# Fitting a minibinder to a mussel IFT122 homolog

A lone arginine sits in a loop at one end of this binding site, offering a positive charge and several hydrogen-bond donors. The rest is mostly strands and loops, with a tyrosine and a lysine on a short helix. The target is the intraflagellar transport protein 122 homolog from Dreissena polymorpha, possibly just one domain of it.

Target sequence: MLLCFAVYKCAVSPTGDRLYITSYYKNKLLTLARDGTLLATYSDPALEWPHGLHVTPAGQVLVCGHRPHTVLQVGWKGESKLATLATKKEGVMWPLSVCYSSTTSSIIVGLDWDNNILVFRVE

The starting 86-residue minibinder: GKIIVAEVFKDDDEDEDGDKWYDLIAVVYDKDDNEFSAFHEFVTESEFEDLLEEAESGSEEEKVMFKAYKEAIDSGDFDDVIIVIE

Folding the sequences together gives this model.
């Protein structure tokens, strides 16, 4: 079982002090403190139907926008987009899951429609 | 302690048979184990009532989740619902 699927919709920051949770129907990424206090709510047109998310070792959040066919990188505070890592141009279609592999310095994206994955090396 | 984030979505506009459908979603974070668990069920109104009854004999988090779902459904307010237990 891949850990990426086990943590879709939720993840913990590397320091354990922040929780990240996607709200699929409300099109949001929620950032909570360890005690449950809501610290940030992130919305973006490029983040519709957010699905899988993954927290990098640097504490940045990767999240799939299922409907807009995107993979975004959001900062550790959960307040701003740092990058659009992949779109339809790179072959992303209906992304369901994302994870980061530090061993290969790669982002792995699982797709809904054709049982394929995409792998992007991050240099 | 645990943190529960619960949502419900009503999807009755797509049902040609007249059944009301609810998408029940929760994420539970266990602070002691540093573990998440997730709950996701797409159910009819009848199935929801069965699950609600079952939750009465379930874990504390199940009781909290289903109380929140029931309150949202009864009020018709399907905005985000956040429930914290410590």
């Amino acid at each position: 079982m891949l850990l990426c699927f086990a943590v879709y919709k939720c993840a913990v920051s590397p320091t354990g002090d922040r929780l990240y949770i996607t709200s699929y129907y409300k099109n949001k990424l929620l950032t909570l403190a360890r005690d449950g206090t809501l610290l940030a709510t992130y919305s973006d047109p490029a983040l519709e139907w957010p699905h899988g998310l993954h927290v990098t070792p640097a504490g940045q959040v990767l999240v799939c926008g299922h409907r807009p066919h995107t993979v975004l990188q959001v900062g550790w505070k959960g307040e701003s987009k740092l990058a659009t890592l992949a779109t339809k141009k790179e072959g992303v279609m209906w992304p369901l899951s994302v994870c980061y592999s530090s061993t290969t310095s790669s982002i792995i994206v699982g797709l809904d429609w054709d049982n394929n994955i995409l792998v992007f090396r991050v240099e | 302690g645990k943190i529960i984030v619960a949502e419900v979505f009503k999807d009755d506009d797509e049902d040609e048979d007249g059944d009301k459908w609810y998408d029940l979603i929760a994420v539970v974070y266990d602070k002691d184990d540093n573990e998440f668990s997730a709950f996701h069920e797409f159910v009819t109104e009848s199935e929801f009532e069965d699950l609600l009854e079952e939750a009465e004999s379930g874990s504390e988090e199940e009781k909290v989740m289903f109380k929140a779902y029931k309150e949202a459904i009864d009020s018709g307010d399907f905005d985000d619902v956040i429930i914290v237990i410590e």

All structures and binding outcomes here come from computation, and none has been measured.

The binder initially lays three strands across the site. Its Tyr29 and Asn34 hydrogen-bond to that arginine, the target's Arg34, while its Phe9, Asp23 and Ile25 gather around the target's Tyr25. A script chooses replacements in the binder, and each variant is compared with the parent, the best design so far.

## Ile3Tyr and Val8Ser

In the binder's first strand, Ile3 rests against the target's Asp35 and Gly36, and Val8 grazes its Lys26. Versus the parent, Ile3Tyr with Val8Ser is predicted to bind worse. No reliable pose emerges, so there are no new contacts to explain it. Both replacements are dropped.

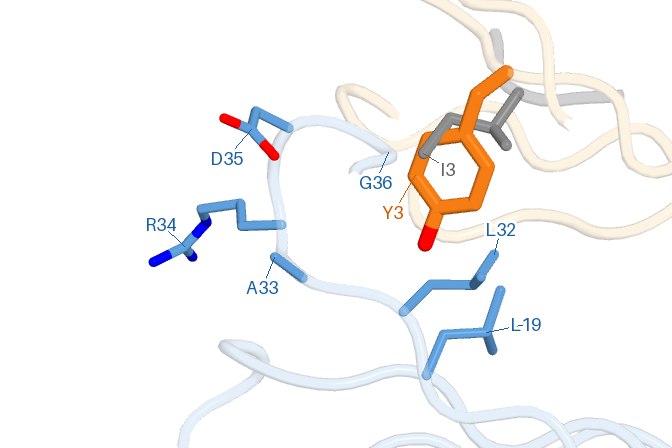
Ile3Tyr near the target's Arg34, Asp35 and Gly36, with the old side chain gray, the new one orange and target residues blue. Only one of the repeated predictions is pictured each time, with dashes for its possible hydrogen bonds; some don't hold up in repeat predictions, and the text doesn't count them.

## Tyr29Ile and Phe36Trp

Tyr29, in the second strand, touches the target's Val12 and Leu19 as well as Arg34. Phe36, in the third, covers target residues Cys10 to Val12. Against the target, the Tyr29Ile/Phe36Trp variant is modelled to perform better, and it becomes the parent.

Ile29 meets the target's Cys10, Leu19 and Ile21, and Trp36 its Val7 and Cys10. The binder's Glu7 trades a hydrogen bond to the target's Ser23 for links to Lys9 and the backbone of Tyr24 and Tyr25. A branched hydrocarbon and a broad ring plausibly suit this greasy patch, though their contributions cannot be separated.

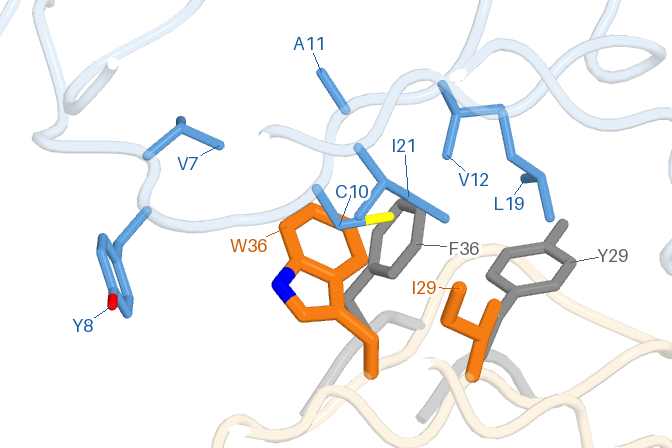
Tyr29Ile and Phe36Trp beside the target's Val7, Cys10, Val12, Leu19 and Ile21.

## Phe9Val, Trp36Tyr and Phe78His

Phe9 leans on the target's Tyr25, Trp36 covers its Val7 and Cys10, and the loop residue Phe78 makes a backbone hydrogen bond to its Lys26. Against the parent, shrinking all three likely loses on predicted binding, and the parent stays.

Val9 and His78 keep the same partners, but Tyr36 reaches only Cys10, and the binder's Glu7 loses its recent links. Smaller side chains may bury less surface.

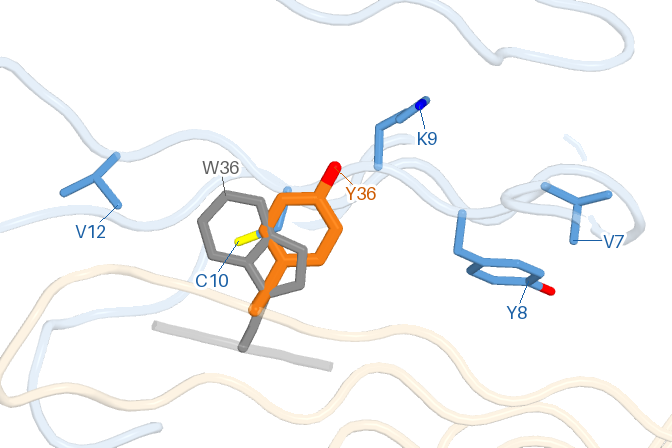
Trp36Tyr with the target's Val7, Cys10 and their neighbors.

## Ile25Gln

Ile25, in the second strand, lies against the target's Lys9 and Tyr25. Versus the parent, Ile25Gln is computed to bind worse and is set aside.

Gln25 moves to the target's Val7 and Tyr8 without a hydrogen bond, and the binder's Glu7 again loses its links to Lys9 and the target backbone. In this setting, the amide may give up hydrophobic contact without finding a polar partner.

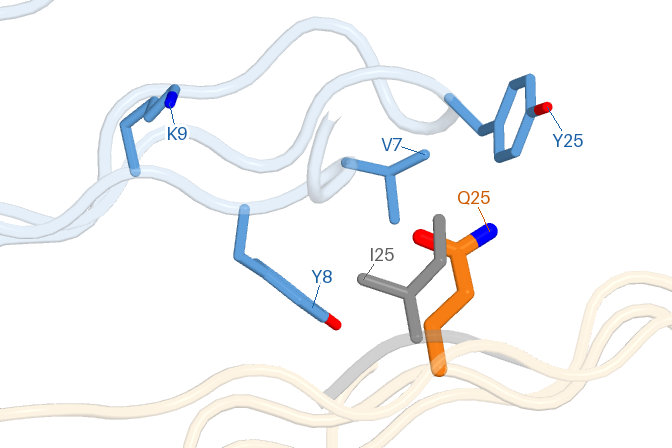
Ile25Gln among the target's Val7, Tyr8, Lys9 and Tyr25.

## Phe9Glu and Phe78Val

These replacements remove the ring touching the target's Tyr25 and the ring of the residue whose backbone binds its Lys26. Against the target, the Phe9Glu/Phe78Val variant is expected to perform far worse than the parent, which is retained.

Glu9 still touches Tyr25 and adds a salt bridge to Lys26, while Val78 keeps the backbone bond. An exposed charge pair may be poor compensation for two aromatic rings.

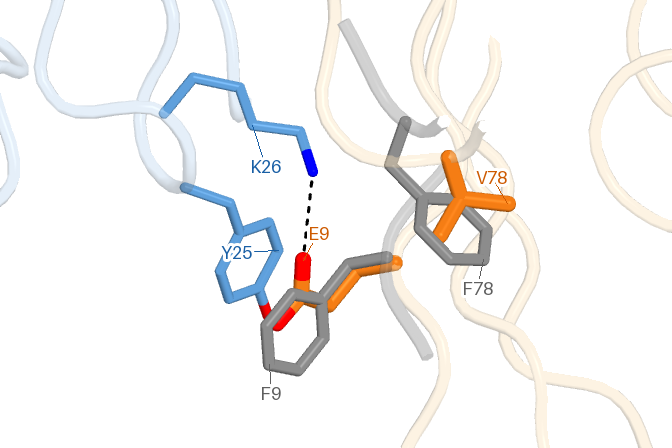
Phe9Glu and Phe78Val near the target's Tyr25 and Lys26.

## Glu7Tyr, Phe9Gly and Asp80Ser

Glu7 forms salt bridges with the target's Lys9 and Lys26 and bonds to its backbone. Phe9 touches the target's Tyr25, and the loop residue Asp80 bonds to its Ser23 and contacts Leu30. Against the parent, this trio likely loses heavily on predicted binding and is discarded.

The model finds no dependable pose. Removing two acids near lysines could contribute, as could putting flexible glycine in a strand.

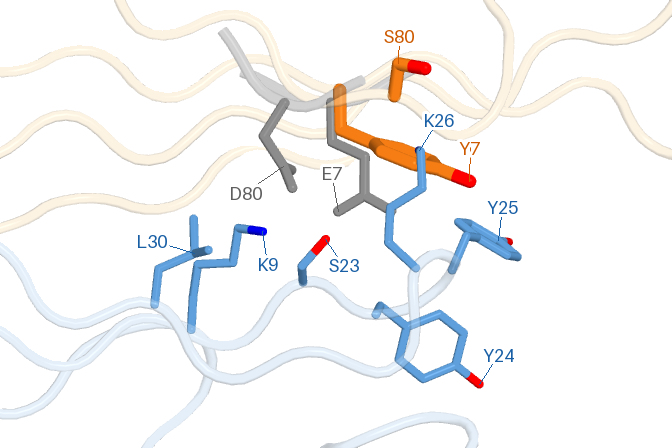
Glu7Tyr and Asp80Ser, laid onto the parent's pose, near the target's Lys9, Ser23, Tyr25, Lys26 and Leu30.

## Ala26Glu

Ala26, in the second strand, only brushes the target's Lys9. Versus the parent, Ala26Glu is predicted to bind worse and is not kept.

Glu26 finds no lasting partner, the binder shifts, and its Glu7 loses the bridge to Lys9. The effect may be indirect, with a larger, charged side chain disturbing how the strand sits.

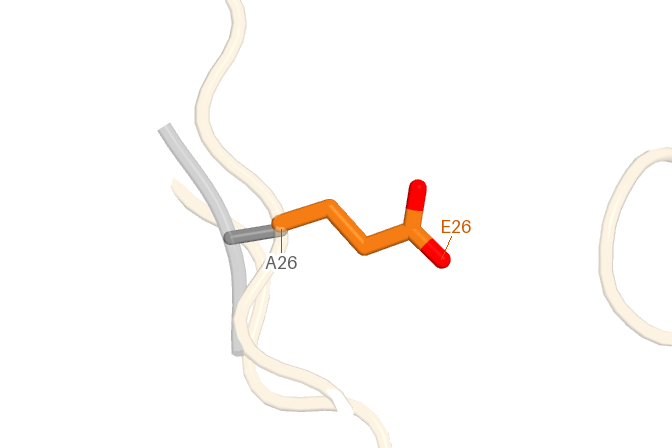
Ala26Glu, with no target residue close enough to be drawn.

## Glu7Asp

Glu7 reaches both Lys9 and Lys26 on the target, along with the backbone of Tyr24 and Tyr25. Against the target, the Glu7Asp variant is modelled to perform better and takes over as parent.

Asp7, one methylene shorter, keeps the Lys26 salt bridge and gives up the rest. Meanwhile the binder's Val5, Ile25 and Val27 all gain contact with the target's Tyr8. The shorter acid may let the sheet settle around that ring while preserving a charge pair.

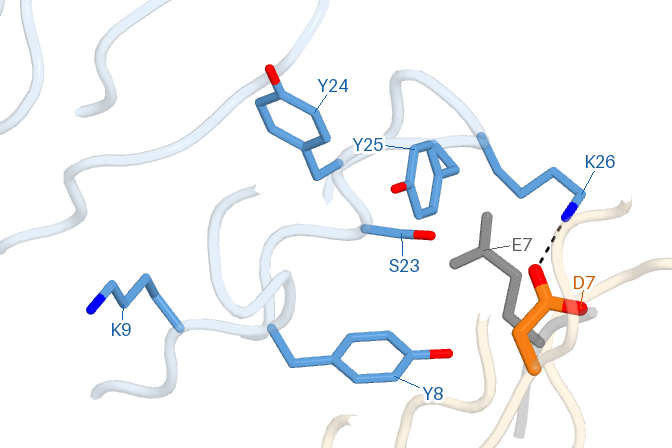
Glu7Asp beside the target's Tyr8, Lys9, Tyr24, Tyr25 and Lys26.

## Ile25Gln, Val27Ile and Ala38Ser

Ile25 now touches the target's Tyr8 and Tyr25, Val27 touches its Tyr8, and Ala38, in the third strand, has no regular partner. Against the parent, this combination likely wins on predicted binding, and all three are carried forward.

Gln25 hydrogen-bonds to the backbone of the target's Phe5 and Val7, Ile27 stays on Tyr8, and Ser38 grazes Ala6. The binder's Asp23 leaves the target's Tyr25 for Leu3, and its His40 meets Phe5. Glutamine fared worse alone in the Glu7 parent, so any benefit seems to need surroundings that let its amide find partners.

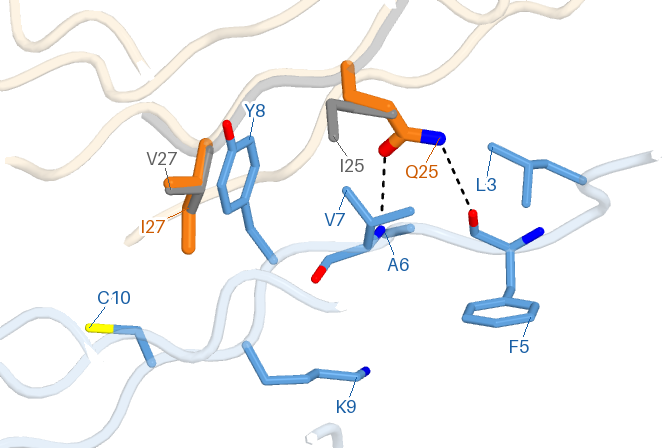
Ile25Gln and Val27Ile along the target's Phe5, Ala6, Val7 and Tyr8.

## Asn34Gly

The binder's loop residue Asn34 touches the target's Val12 and hydrogen-bonds to its Arg34. Versus the parent, Asn34Gly is computed to bind about equally well, so asparagine stays.

Gly34 only skims both partners. The binder's backbone bonds to Arg34 rearrange, with Asp32 gaining one as Asp30 and Asp33 lose theirs, which suggests an adaptable loop.

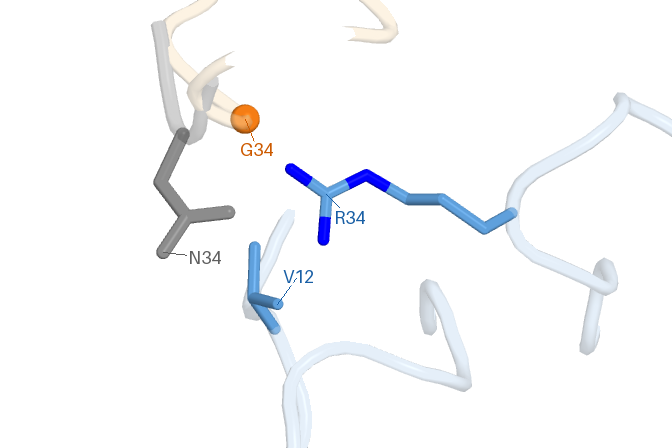
Asn34Gly next to the target's Val12 and Arg34.

## Val5His and Asp7Val

Val5 sits against the target's Tyr8, while Asp7 makes a backbone hydrogen bond to that residue and a salt bridge to Lys26. Against the target, the Val5His/Asp7Val variant is expected to perform far worse than the parent and is rejected.

No pose is trustworthy. Valine cannot pair with a lysine's charge, and histidine may crowd the tyrosine, but either explanation is conjecture.

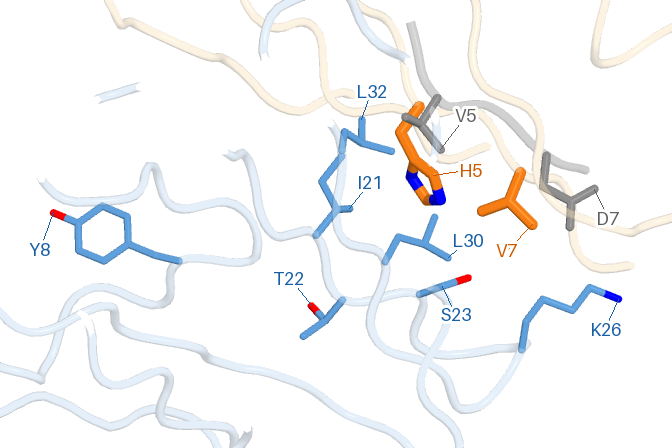
Val5His and Asp7Val near the target's Tyr8, Ile21, Ser23 and Lys26.

## Gln25Arg, Asp32Asn and Val84Phe

Gln25 bonds to the target's backbone at Phe5 and Val7. Asp32, in a loop, brushes its Arg34, and Val84, in the fourth strand, brushes Asp35 and Gly36. Against the parent, the three together likely lose on predicted binding, and none is kept.

Arg25 touches the target's Val7 and Tyr25 without those bonds, Asn32 changes little, and Phe84 leans on Asp35. The missing hydrogen bonds are one plausible cost.

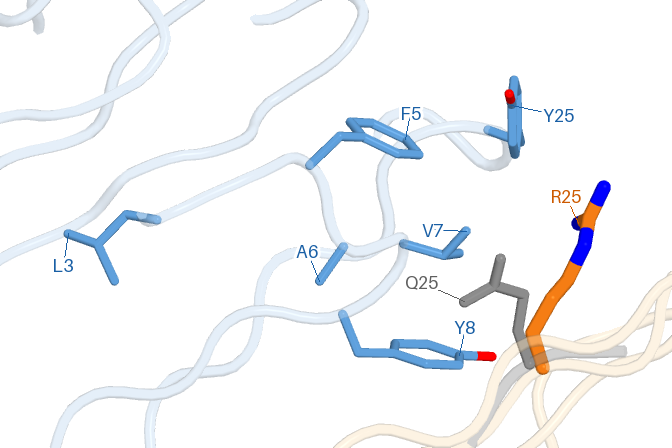
Gln25Arg with the target's Phe5, Val7, Tyr8 and Tyr25.

## Ala6Gln and Ile82Met

Ala6 makes glancing contact with the target's Tyr8, and Ile82, in the fourth strand, rests on its Leu38. Versus the parent, Ala6Gln with Ile82Met is predicted to bind far worse, leaving the parent in place.

Without a credible pose, contacts offer no explanation. Longer side chains might disturb the binder's own sheet.

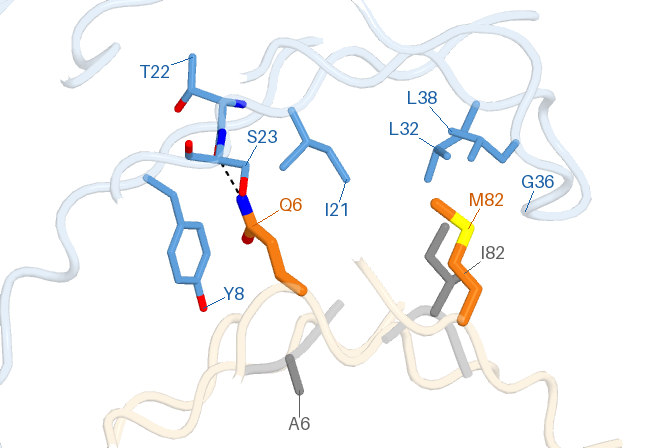
Ala6Gln and Ile82Met near the target's Tyr8, Leu32 and Leu38.

## Asp7Glu, His40Ser and Tyr69Phe

Asp7 holds the target's Tyr8 and Lys26, and His40, in the third strand, covers its Phe5 and Ala6. Tyr69, in a helix, has no steady target contact. Against the target, this variant is modelled to perform far worse than the parent and is dropped.

Glu7 bonds to the target's Tyr8 and Ser23 but forms no salt bridge. Ser40 and Phe69 find no lasting partners, and the binder's Gln25 loses its bond to Phe5. This fits the earlier preference for aspartate, though losing the histidine ring could matter too.

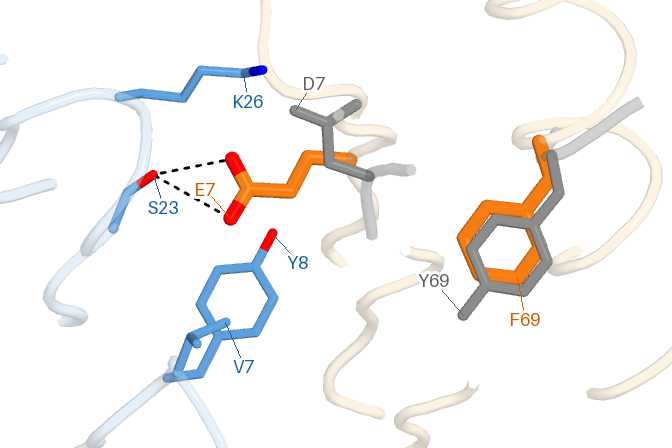
Asp7Glu and Tyr69Phe, with the target's Val7, Tyr8, Ser23 and Lys26.

## Asp80Gln

Asp80 hydrogen-bonds to the target's Tyr8 and Ser23 and touches its Tyr8 and Leu30. Against the parent, Asp80Gln likely loses on predicted binding, so aspartate remains.

Gln80 keeps both hydrogen bonds but leans on the target's Lys26 instead, and the binder's Gln25 loses its bond to Phe5. A short acid may suit these two hydroxyls and the nearby lysines better than a longer, neutral amide.

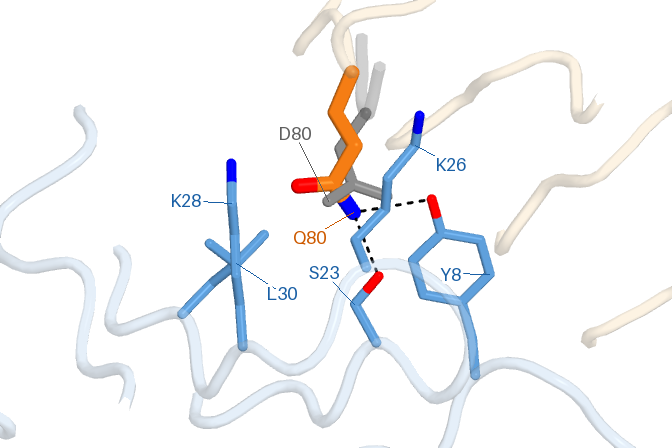
Asp80Gln among the target's Tyr8, Ser23, Lys26, Lys28 and Leu30.

## Asp13Ala, Asp30Ala and Asp33Ser

Asp13, in a loop, has no regular target partner, while Asp30 and Asp33 bind the target's Arg34 through their backbones. Versus the parent, this trio is computed to bind about equally well, and the parent stands.

Ala30 and Ser33 keep those bonds, and Ala13 stays out of contact. The tie probably reflects that backbone bonds need no carboxylate.

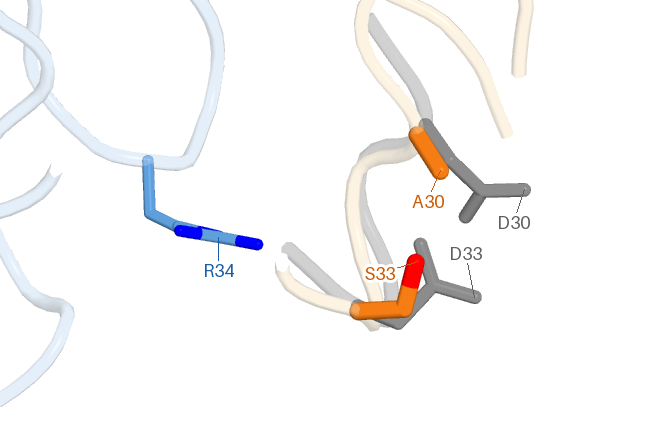
Asp30Ala and Asp33Ser beside the target's Arg34.

## What this target wants

The best design carries Glu7Asp, Ile25Gln, Val27Ile, Tyr29Ile, Phe36Trp and Ala38Ser. Its predicted binding is far better than the start's, with a confidently modelled interface.

Final sequence: GKIIVADVFKDDDEDEDGDKWYDLQAIVIDKDDNEWSSFHEFVTESEFEDLLEEAESGSEEEKVMFKAYKEAIDSGDFDDVIIVIE

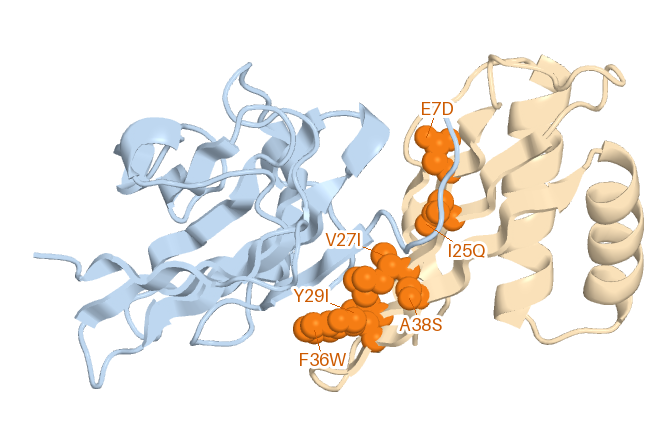
The final complex, with the target pale blue, the binder pale orange and side chains that differ from the start as orange spheres.

The predictions favor short acids at binder positions 7 and 80, the first paired with the target's Lys26 and the second bonded to its Tyr8 and Ser23. These preferences are the clearest, since single replacements isolate them.

Other preferences rest on grouped changes. Branched hydrophobic residues at binder positions 5 and 27 meet the target's Tyr8, Ile29 covers its Leu19 and Ile21, and Trp36 covers its Cys10. Rings at binder positions 9 and 40 lie against the target's Tyr25 and Phe5, respectively. Glutamine suits position 25 when it can reach the target's backbone. The target's Arg34 is held largely by the binder's backbone and tolerates several side-chain changes nearby.

The predictions argue against lengthening or neutralizing the two key acids, placing glutamate at binder position 26, or shrinking several aromatic residues at once. They also warn against choosing by contacts alone: Glu9 adds a salt bridge in a variant predicted to bind far worse, while Asp7 gives one up and improves predicted binding.